# Designing an antibody against a FeoA-like domain

The target is a ferrous iron transporter FeoA-like domain-containing protein from Bacillota: MVELSKLKAGEKGKIVSVFLPEETAFRLRILGFSQGREITLLKRSFFSRTFLVATEDGRVGLRRKTAEKILLSAENGSVSGAE

The starting antibody Fv, with heavy (HC) and light (LC) variable domains each numbered sequentially: VH: QVQLQQSGAELVKPGASVKLSCKASGYTFTSYEIYWVKQRPGQGLEWIGEIEPLVGFTNFNEKFKSKATLTVDKSSSTAYMQLSSLTSEDSAVYYCTRMSGEGYWGQGTLVTVSA VL: DIQMTQSPASLSVSVGETVTITCRASENNEKYVAWYQQKQGKSPQLLVYAASKLADGVPSRFSGSGSGTQYSLKINSLQSEDFGSYYCQHGSYESITFGGGTKLEIK

Structure prediction before any mutation:
């Protein structure tokens, strides 16, 4: 499992859990961050302050502290523990 | 060929608002954040905030959260900064920049707040 | 936030001299350090990024060094066009902070 904040641009993962206050977790779920949904990290800002994420429902900007609390399972294109 | 072209100087009264523009050209506008920097006369540089232009996500220096509002217009490749409730402390040159390893900066916009 | 203490605040030097400007970070973060030159009435221009890499078109008489909390910009054989102000800059996911600046003047 990996934090969203540790993905490289272009990498994908499926949502395992969101360790955030219920109100924030609910808003994220509406935006496509439900357990089992696939997301892709499109890019991160130059200083890694903003993470731009694609979900089934659109594109979402996240602050680093939020991205650190979203846990993913490895998907295709990711190499689990190898490289 | 990357350019950030900023709007012209502003002379405004205390308590008013002003909206500054930063037009980007020579690259894909939505691929890079736009950062805003303040410089008071004879003083150093101060980061205000940044905007991710694809979805409009913003991050601010806490000092400027209630002062500045950042927006973009993707169709014109233009970033905007609105400064509200102006005081003499807001008299400064304001820069937009991509703050990447290539160092592209706008030419600056002078804002003068005078009674 | 990381504080960048830049020194000296000003220097009076002659063409041909070698100058060193320093910045001290309040924490050992090793994130990103850049150096900018700003001439009177102009926008800042990038000289050095990632502590030691020269920006495109910057003369080789400029060099950056340092790590941890101590960073330096060195100008060998100063030229007349090098007079102006210099700023260090730290950037990270937590903050973007500039040093107070160094005004480089003709002696």
């Amino acid at each position: 499992m990996v934090e969203l904040s540790k993905l490289k641009a272009g990498e994908k993962g499926k949502i395992v859990s969101v360790f955030l206050p219920e109100e924030t977790a609910f808003r994220l779920r509406i935006l496509g961050f439900s357990q089992g949904r696939e997301i892709t990290l499109l890019k991160r800002s130059f200083f890694s302050r903003t993470f731009l994420v694609a979900t089934e429902d659109g594109r979402v900007g996240l602050r680093r502290k939020t991205a650190e609390k979203i846990l993913l399972s490895a998907e295709n294109g990711s190499v689990s523990g190898a490289e | 060929q990357v350019q950030l072209q900023q709007s012209g100087a502003e002379l405004v009264k205390p308590g008013a608002s002003v909206k500054l523009s930063c037009k980007a050209s020579g690259y894909t506008f939505t691929s890079y954040e736009i950062y805003w920097v303040k410089q008071r006369p004879g003083q150093g540089l101060e980061w205000i905030g940044e905007i991710e232009p694809l979805v409009g996500f913003t991050n601010f220096n806490e000092k400027f959260k209630s002062k500045a509002t950042l927006t973009v217009d993707k169709s014109s490749s233009t970033a905007y900064m609105q400064l509200s409730s102006l005081t003499s402390e807001d008299s400064a040159v304001y820069y937009c920049t991509r703050m990447s390893g290539e160092g592209y900066w706008g030419q600056g916009t002078l804002v003068t707040v005078s009674a | 936030d990381i504080q960048m203490t830049q020194s000296p605040a000003s220097l009076s030097v002659s063409v041909g001299e070698t100058v060193t400007i320093t910045c001290r970070a309040s924490e050992n973060n090793e994130k990103y350090v850049a150096w900018y030159q700003q001439k009177q009435g102009k926008s800042p221009q990038l000289l050095v990024y990632a502590a030691s890499k020269l920006a495109d078109g910057v003369p080789s008489r400029f060099s950056g060094s340092g790590s941890g909390t101590q960073y330096s910009l060195k100008i060998n054989s100063l030229q007349s066009e090098d007079f102006g102000s210099y700023y260090c800059q730290h950037g990270s996911y937590e903050s973007i902070t500039f040093g107070g600046g160094t005004k480089l003047e003709i002696k």

All structures and shifts in binding here come from computation, not experiment.

## Around target Lys43 and Phe47

Changing HC glutamate 52 to glutamine and LC glutamine 89 to threonine is predicted to weaken binding. HC Glu52 forms a salt bridge with target Lys43, which neutral glutamine cannot reproduce, while LC Gln89 only grazes target Phe47. The mutant has no reliable pose, so the cause is uncertain.

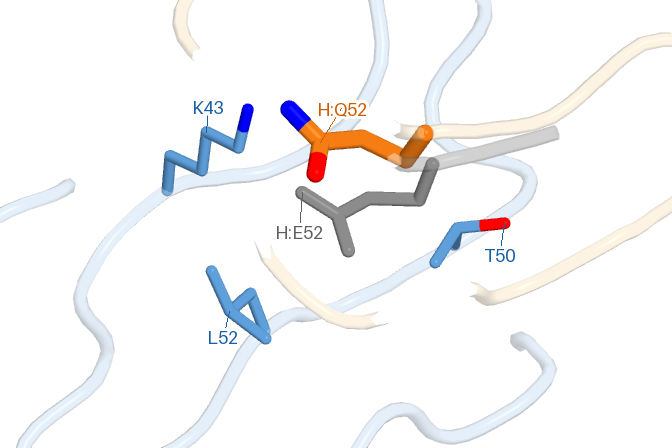
HC glutamate 52 (gray) to glutamine (orange), overlaid on the earlier pose, with target Lys43, Thr50 and Leu52 (blue). The close-ups each come from a single predicted structure, whose polar contacts are dashed; the text counts only contacts that most of the models share.

HC tyrosine 35 to valine with LC serine 92 to tyrosine is disfavored by the calculation. HC Tyr35 rests against target Phe47, and LC Ser92 lies at its edge. Valine may fall short or the new tyrosine may crowd the site, but the complex cannot be modelled confidently.

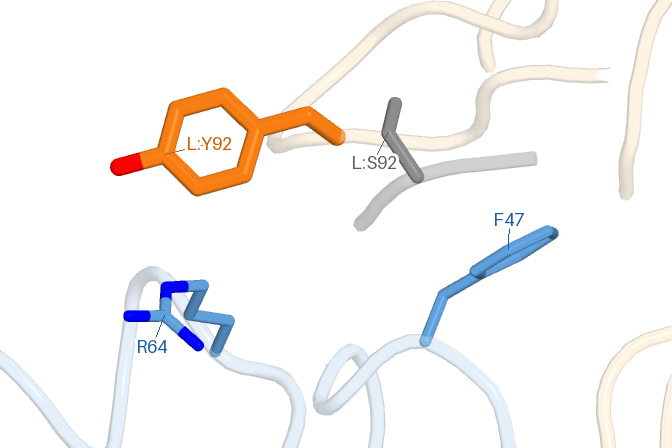
LC serine 92 to tyrosine, with target Phe47 and Arg64.

A mutant combining HC glutamate 52 to valine and LC tyrosine 93 to tryptophan is predicted to bind more weakly. It removes the charge facing target Lys43 and enlarges the side chain against target Arg64. Without a dependable pose, either could be responsible.

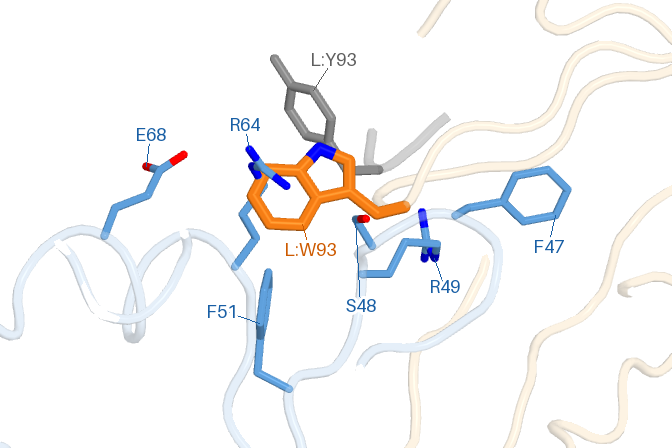
LC tyrosine 93 to tryptophan, overlaid on the earlier pose, with target Phe47, Arg49 and Arg64.

## The target's Gly61 strand and the Phe46–Phe47 loop

With HC phenylalanine 57 to leucine and LC tyrosine 93 to serine, the antibody is predicted to bind much more tightly. HC Leu57 covers the same target patch as the ring did: Thr50, Gly61, Leu62 and Arg63. LC Ser93 keeps the backbone hydrogen bond to target Phe47, loses the one to Arg49 and adds one to Arg64. Neighboring LC Glu94 gains a salt bridge with that same Arg64, perhaps because serine leaves more room. Both changes carry forward in the best design so far.

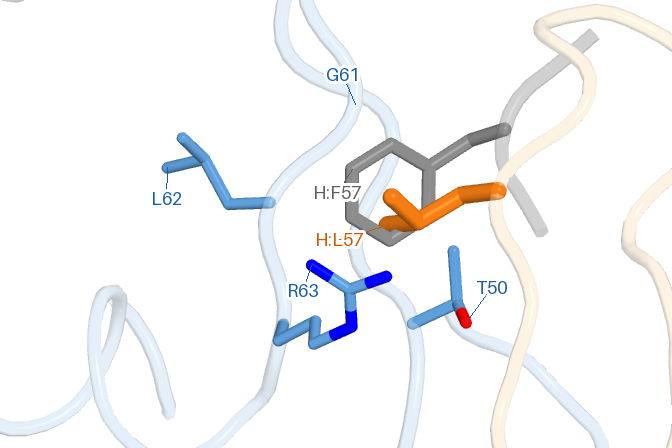
HC phenylalanine 57 to leucine, with target Thr50, Gly61, Leu62 and Arg63.

The next mutant takes HC tyrosine 35 to threonine, HC leucine 54 to alanine, HC leucine 57 to tyrosine and LC serine 93 to threonine, and is predicted to bind far more weakly. It shrinks the side chains against target Phe47 and Leu52 and puts a ring back over target Gly61. No convincing pose emerges to separate these effects.

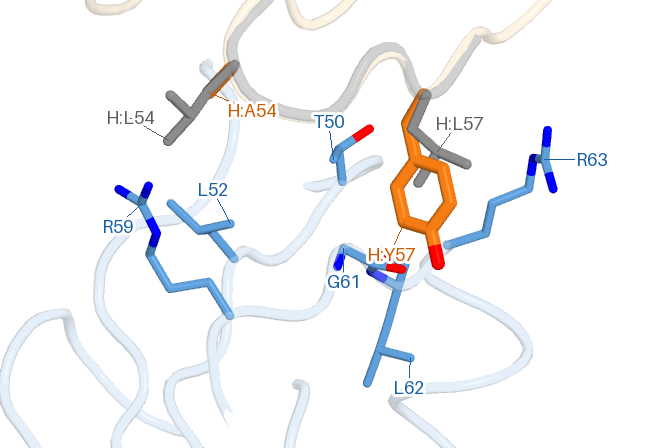
HC leucine 57 to tyrosine and leucine 54 to alanine, overlaid on the earlier pose, with target Leu52, Arg59 and Gly61.

HC leucine 57 to histidine plus LC tyrosine 32 to valine is strongly disfavored by the calculation. Histidine brings polarity to the target's Gly61 patch, and valine removes a ring lying against target Phe46 and Phe47. Both could cost hydrophobic packing, though the pose is too uncertain to say.

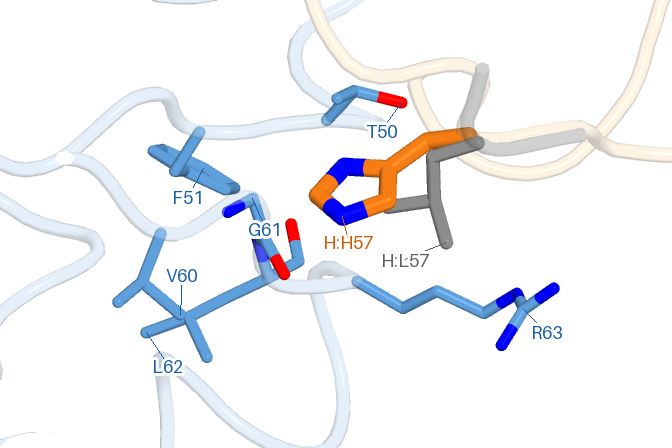
HC leucine 57 to histidine, overlaid on the earlier pose, with target Thr50, Gly61 and Arg63.

Changing HC tyrosine 35 to phenylalanine and HC glycine 101 to alanine is predicted to be damaging. The ring still meets target Phe47, but alanine loses glycine's faint touch on target Phe46, and LC Ser93 no longer hydrogen-bonds to target Arg64. Ring contact alone may not be enough at HC 35.

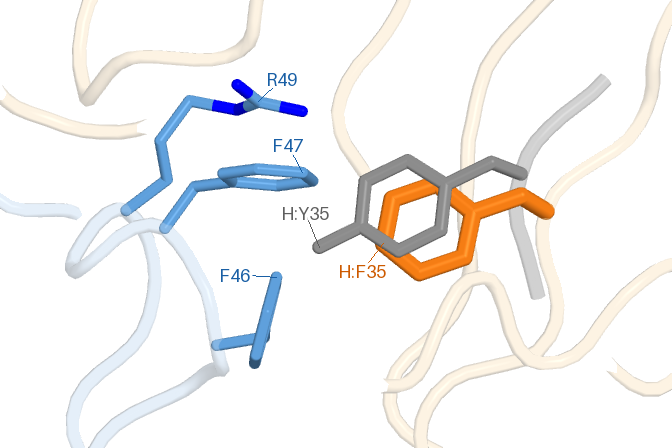
HC tyrosine 35 to phenylalanine, with target Phe46, Phe47 and Arg49.

## Target Arg59, Lys43 and the neighboring loop

HC leucine 54 to glutamate, together with HC methionine 99 to leucine, is predicted to be advantageous. HC Glu54 still lies against target Leu52 and adds a salt bridge with target Arg59, while HC Leu99 preserves the packing on target Phe47. HC Glu33 also pairs with target Lys43, although HC Ser31 loses its hydrogen bond there and LC Glu94 its bridge to target Arg64. The added charge pairing plausibly helps, and this becomes the best design so far.

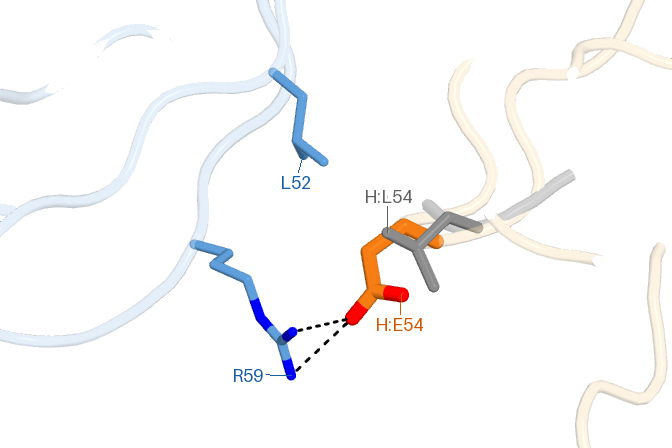
HC leucine 54 to glutamate, with target Leu52 and Arg59.

Much weaker binding is predicted for HC threonine 30 to valine, HC serine 31 to asparagine, LC tyrosine 32 to phenylalanine and LC serine 95 to phenylalanine. HC Val30 keeps its backbone hydrogen bond to target Lys43, but HC Glu33 loses its salt bridge there. LC Phe32 holds target Phe47 while letting go of Phe46. The losses may add up.

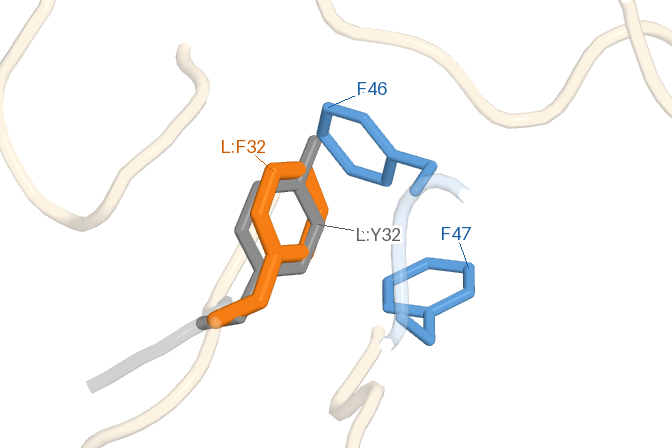
LC tyrosine 32 to phenylalanine, with target Phe46 and Phe47.

Combining HC tyrosine 32 to arginine, HC leucine 99 to valine, HC glycine 101 to asparagine and LC glutamate 94 to leucine is predicted to be very damaging. HC Val99 reaches both target Phe46 and Phe47, and the other changed residues remain peripheral. However, the bridge from HC Glu33 to target Lys43 disappears. Adding positive charge and removing negative charge probably suits this basic surface poorly.

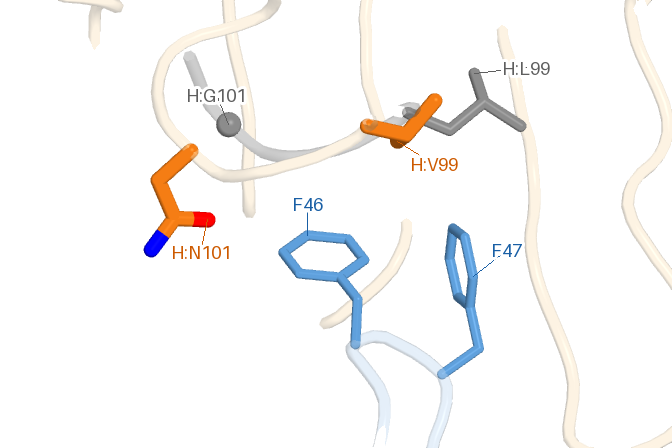
HC leucine 99 to valine and glycine 101 to asparagine, with target Phe46 and Phe47.

HC tyrosine 35 to isoleucine with HC glutamate 52 to aspartate is predicted to bind far more weakly. The ring against target Phe47 is gone, and aspartate, though still negative, has less reach toward target Lys43. Reach may matter as well as charge, but there is no trustworthy pose to confirm it.

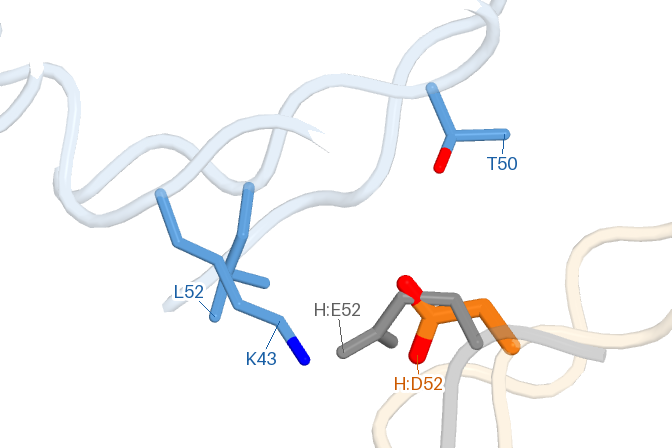
HC glutamate 52 to aspartate, with target Lys43, Thr50 and Leu52.

## Target Arg49, Arg63 and Arg64

The calculation strongly disfavors HC asparagine 59 to aspartate with LC serine 92 to methionine. HC Asp59 trades a hydrogen bond to target Arg63 for a salt bridge with target Arg49, and LC Glu30 pairs with target Arg64. Meanwhile HC Tyr35 comes off target Phe47, and LC Tyr32 off Phe46. New salt bridges apparently cannot make up for disturbed aromatic packing.

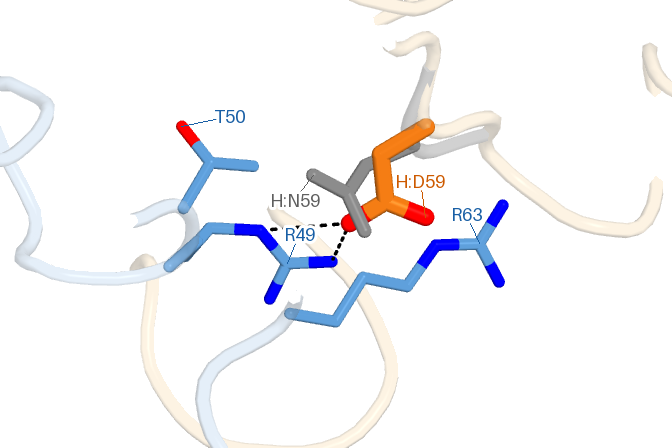
HC asparagine 59 to aspartate, with target Arg49, Thr50 and Arg63.

Changing HC serine 31 to histidine and LC serine 92 to glycine is predicted to weaken binding sharply. HC His31 stays marginal to target Lys43, and LC Gly92 gains a backbone hydrogen bond to target Arg64. The same two tyrosines again lose their hold on the target phenylalanines. Other LC residues move in, seemingly without compensating.

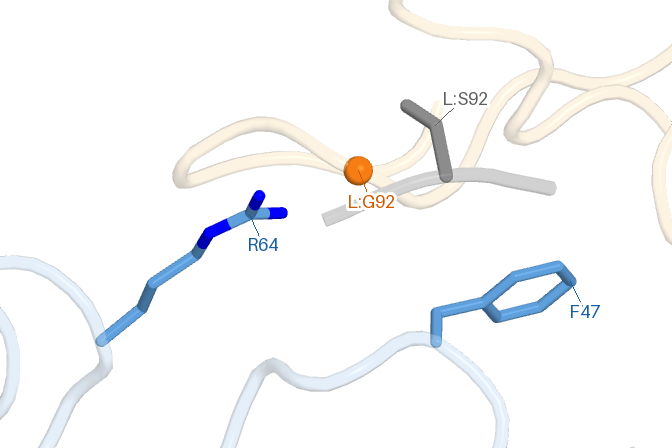
LC serine 92 to glycine, with target Phe47 and Arg64.

HC glutamate 33 to methionine plus HC leucine 57 to glutamine is predicted to be highly damaging. HC Met33 still touches target Ser45 but cannot form the salt bridge with target Lys43. HC Gln57 keeps target Thr50 and Gly61 while losing Leu62 and Arg63, so both charge pairing and packing likely suffer.

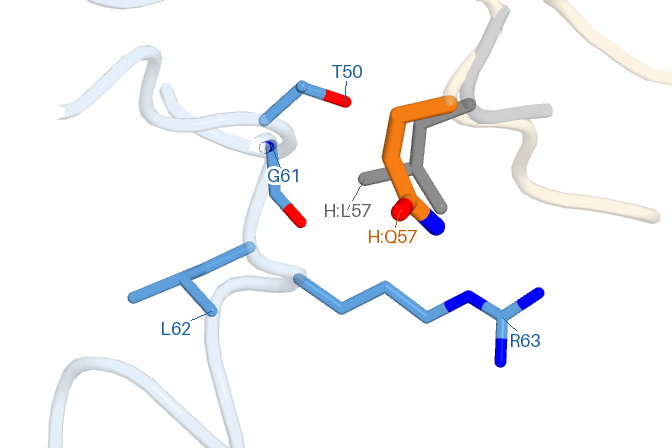
HC leucine 57 to glutamine, with target Thr50, Gly61, Leu62 and Arg63.

## The CDR3 loops and the target's Phe47 loop

Tighter binding is predicted for HC threonine 58 to proline, HC glycine 101 to serine, HC glycine 103 to serine and LC isoleucine 96 to leucine. HC Pro58 retains the backbone hydrogen bond to target Arg63, and LC Leu96 touches target Arg49 as well as Phe47. HC Trp47 shifts from target Arg49 to Phe47, and HC Asn59 settles against target Arg49 and Arg63, though some packing on target Phe46 is lost. The new serines make little or no contact but may, like proline, stiffen their loops. The whole set carries forward in the best design so far.

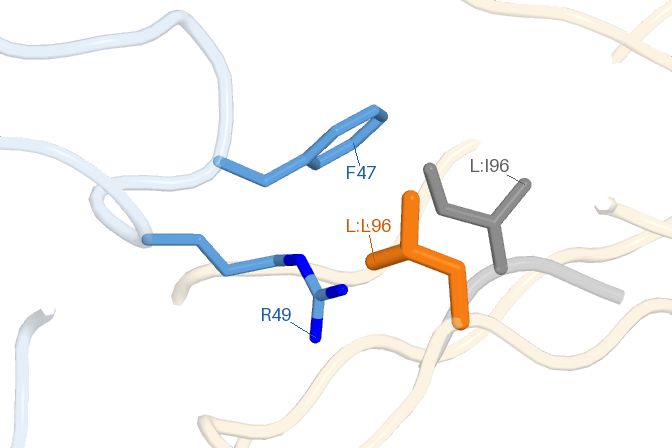
LC isoleucine 96 to leucine, with target Phe47 and Arg49.

LC serine 93 to aspartate with LC leucine 96 to phenylalanine is predicted to bind more weakly. LC Asp93 gains a salt bridge with target Arg64 but sits near the like charge of target Glu68. LC Phe96 keeps target Arg49 and loses Phe47. Either repulsion or lost packing could outweigh the bridge.

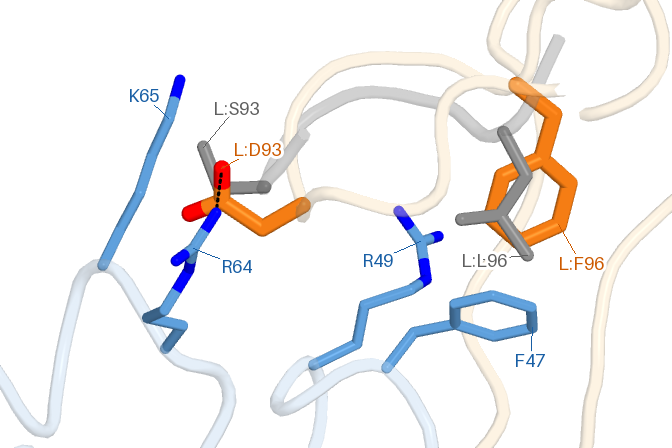
LC serine 93 to aspartate and leucine 96 to phenylalanine, with target Phe47, Arg49, Arg64 and Lys65.

HC serine 31 to methionine, HC valine 55 to arginine, HC leucine 99 to glutamate and LC leucine 96 to isoleucine are together strongly disfavored by the calculation. Arginine replaces a residue touching positive target Arg59, and glutamate one touching hydrophobic target Phe46 and Phe47. Both look like mismatches, although no reliable pose is available.

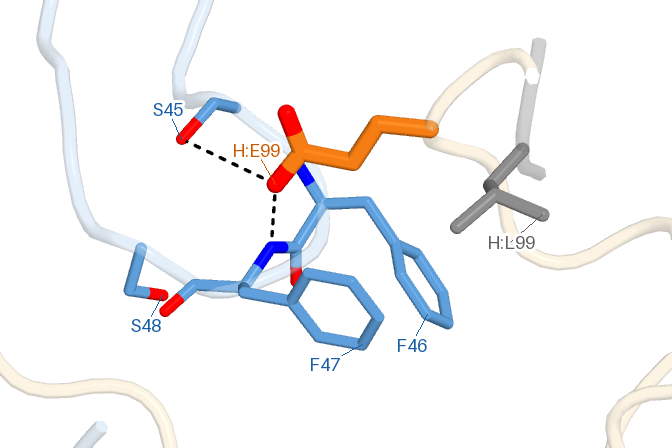
HC leucine 99 to glutamate, with target Ser45, Phe46, Phe47 and Ser48.

## The whole interface

The best design overall carries HC Glu54, Leu57, Pro58, Leu99, Ser101 and Ser103, with LC Ser93 and Leu96. It has a confidently modelled interface and is predicted to bind much more tightly than the start.

Its sequence: VH: QVQLQQSGAELVKPGASVKLSCKASGYTFTSYEIYWVKQRPGQGLEWIGEIEPEVGLPNFNEKFKSKATLTVDKSSSTAYMQLSSLTSEDSAVYYCTRLSSESYWGQGTLVTVSA VL: DIQMTQSPASLSVSVGETVTITCRASENNEKYVAWYQQKQGKSPQLLVYAASKLADGVPSRFSGSGSGTQYSLKINSLQSEDFGSYYCQHGSSESLTFGGGTKLEIK

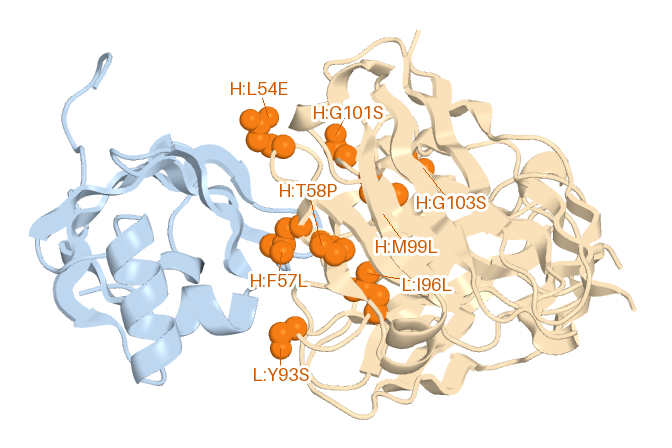
The final complex, with the target pale blue, the antibody pale orange and changed side chains as orange spheres.

The predictions favor hydrophobic packing around target Phe46 and Phe47, bordered by acidic side chains. HC Tyr35, Trp47 and Leu99 and LC Tyr32 and Leu96 surround target Phe47. Glutamates meet the target's positive charges: HC 33 and 52 at Lys43, HC 50 at Arg49, HC 54 at Arg59 and LC 94 at Lys65. The favored designs also place leucine at HC 57 over target Gly61, asparagine at HC 59 beside target Arg63, and small serines at LC 92 and 93 near target Arg64.

The calculation disfavors mutants that replace HC Tyr35 or LC Tyr32, neutralize or shorten the glutamates facing target Lys43, put polar residues at HC 57, add positive charge, or gain salt bridges at the expense of packing on target Phe47. Because changes always came in groups, these preferences are inferred from combinations.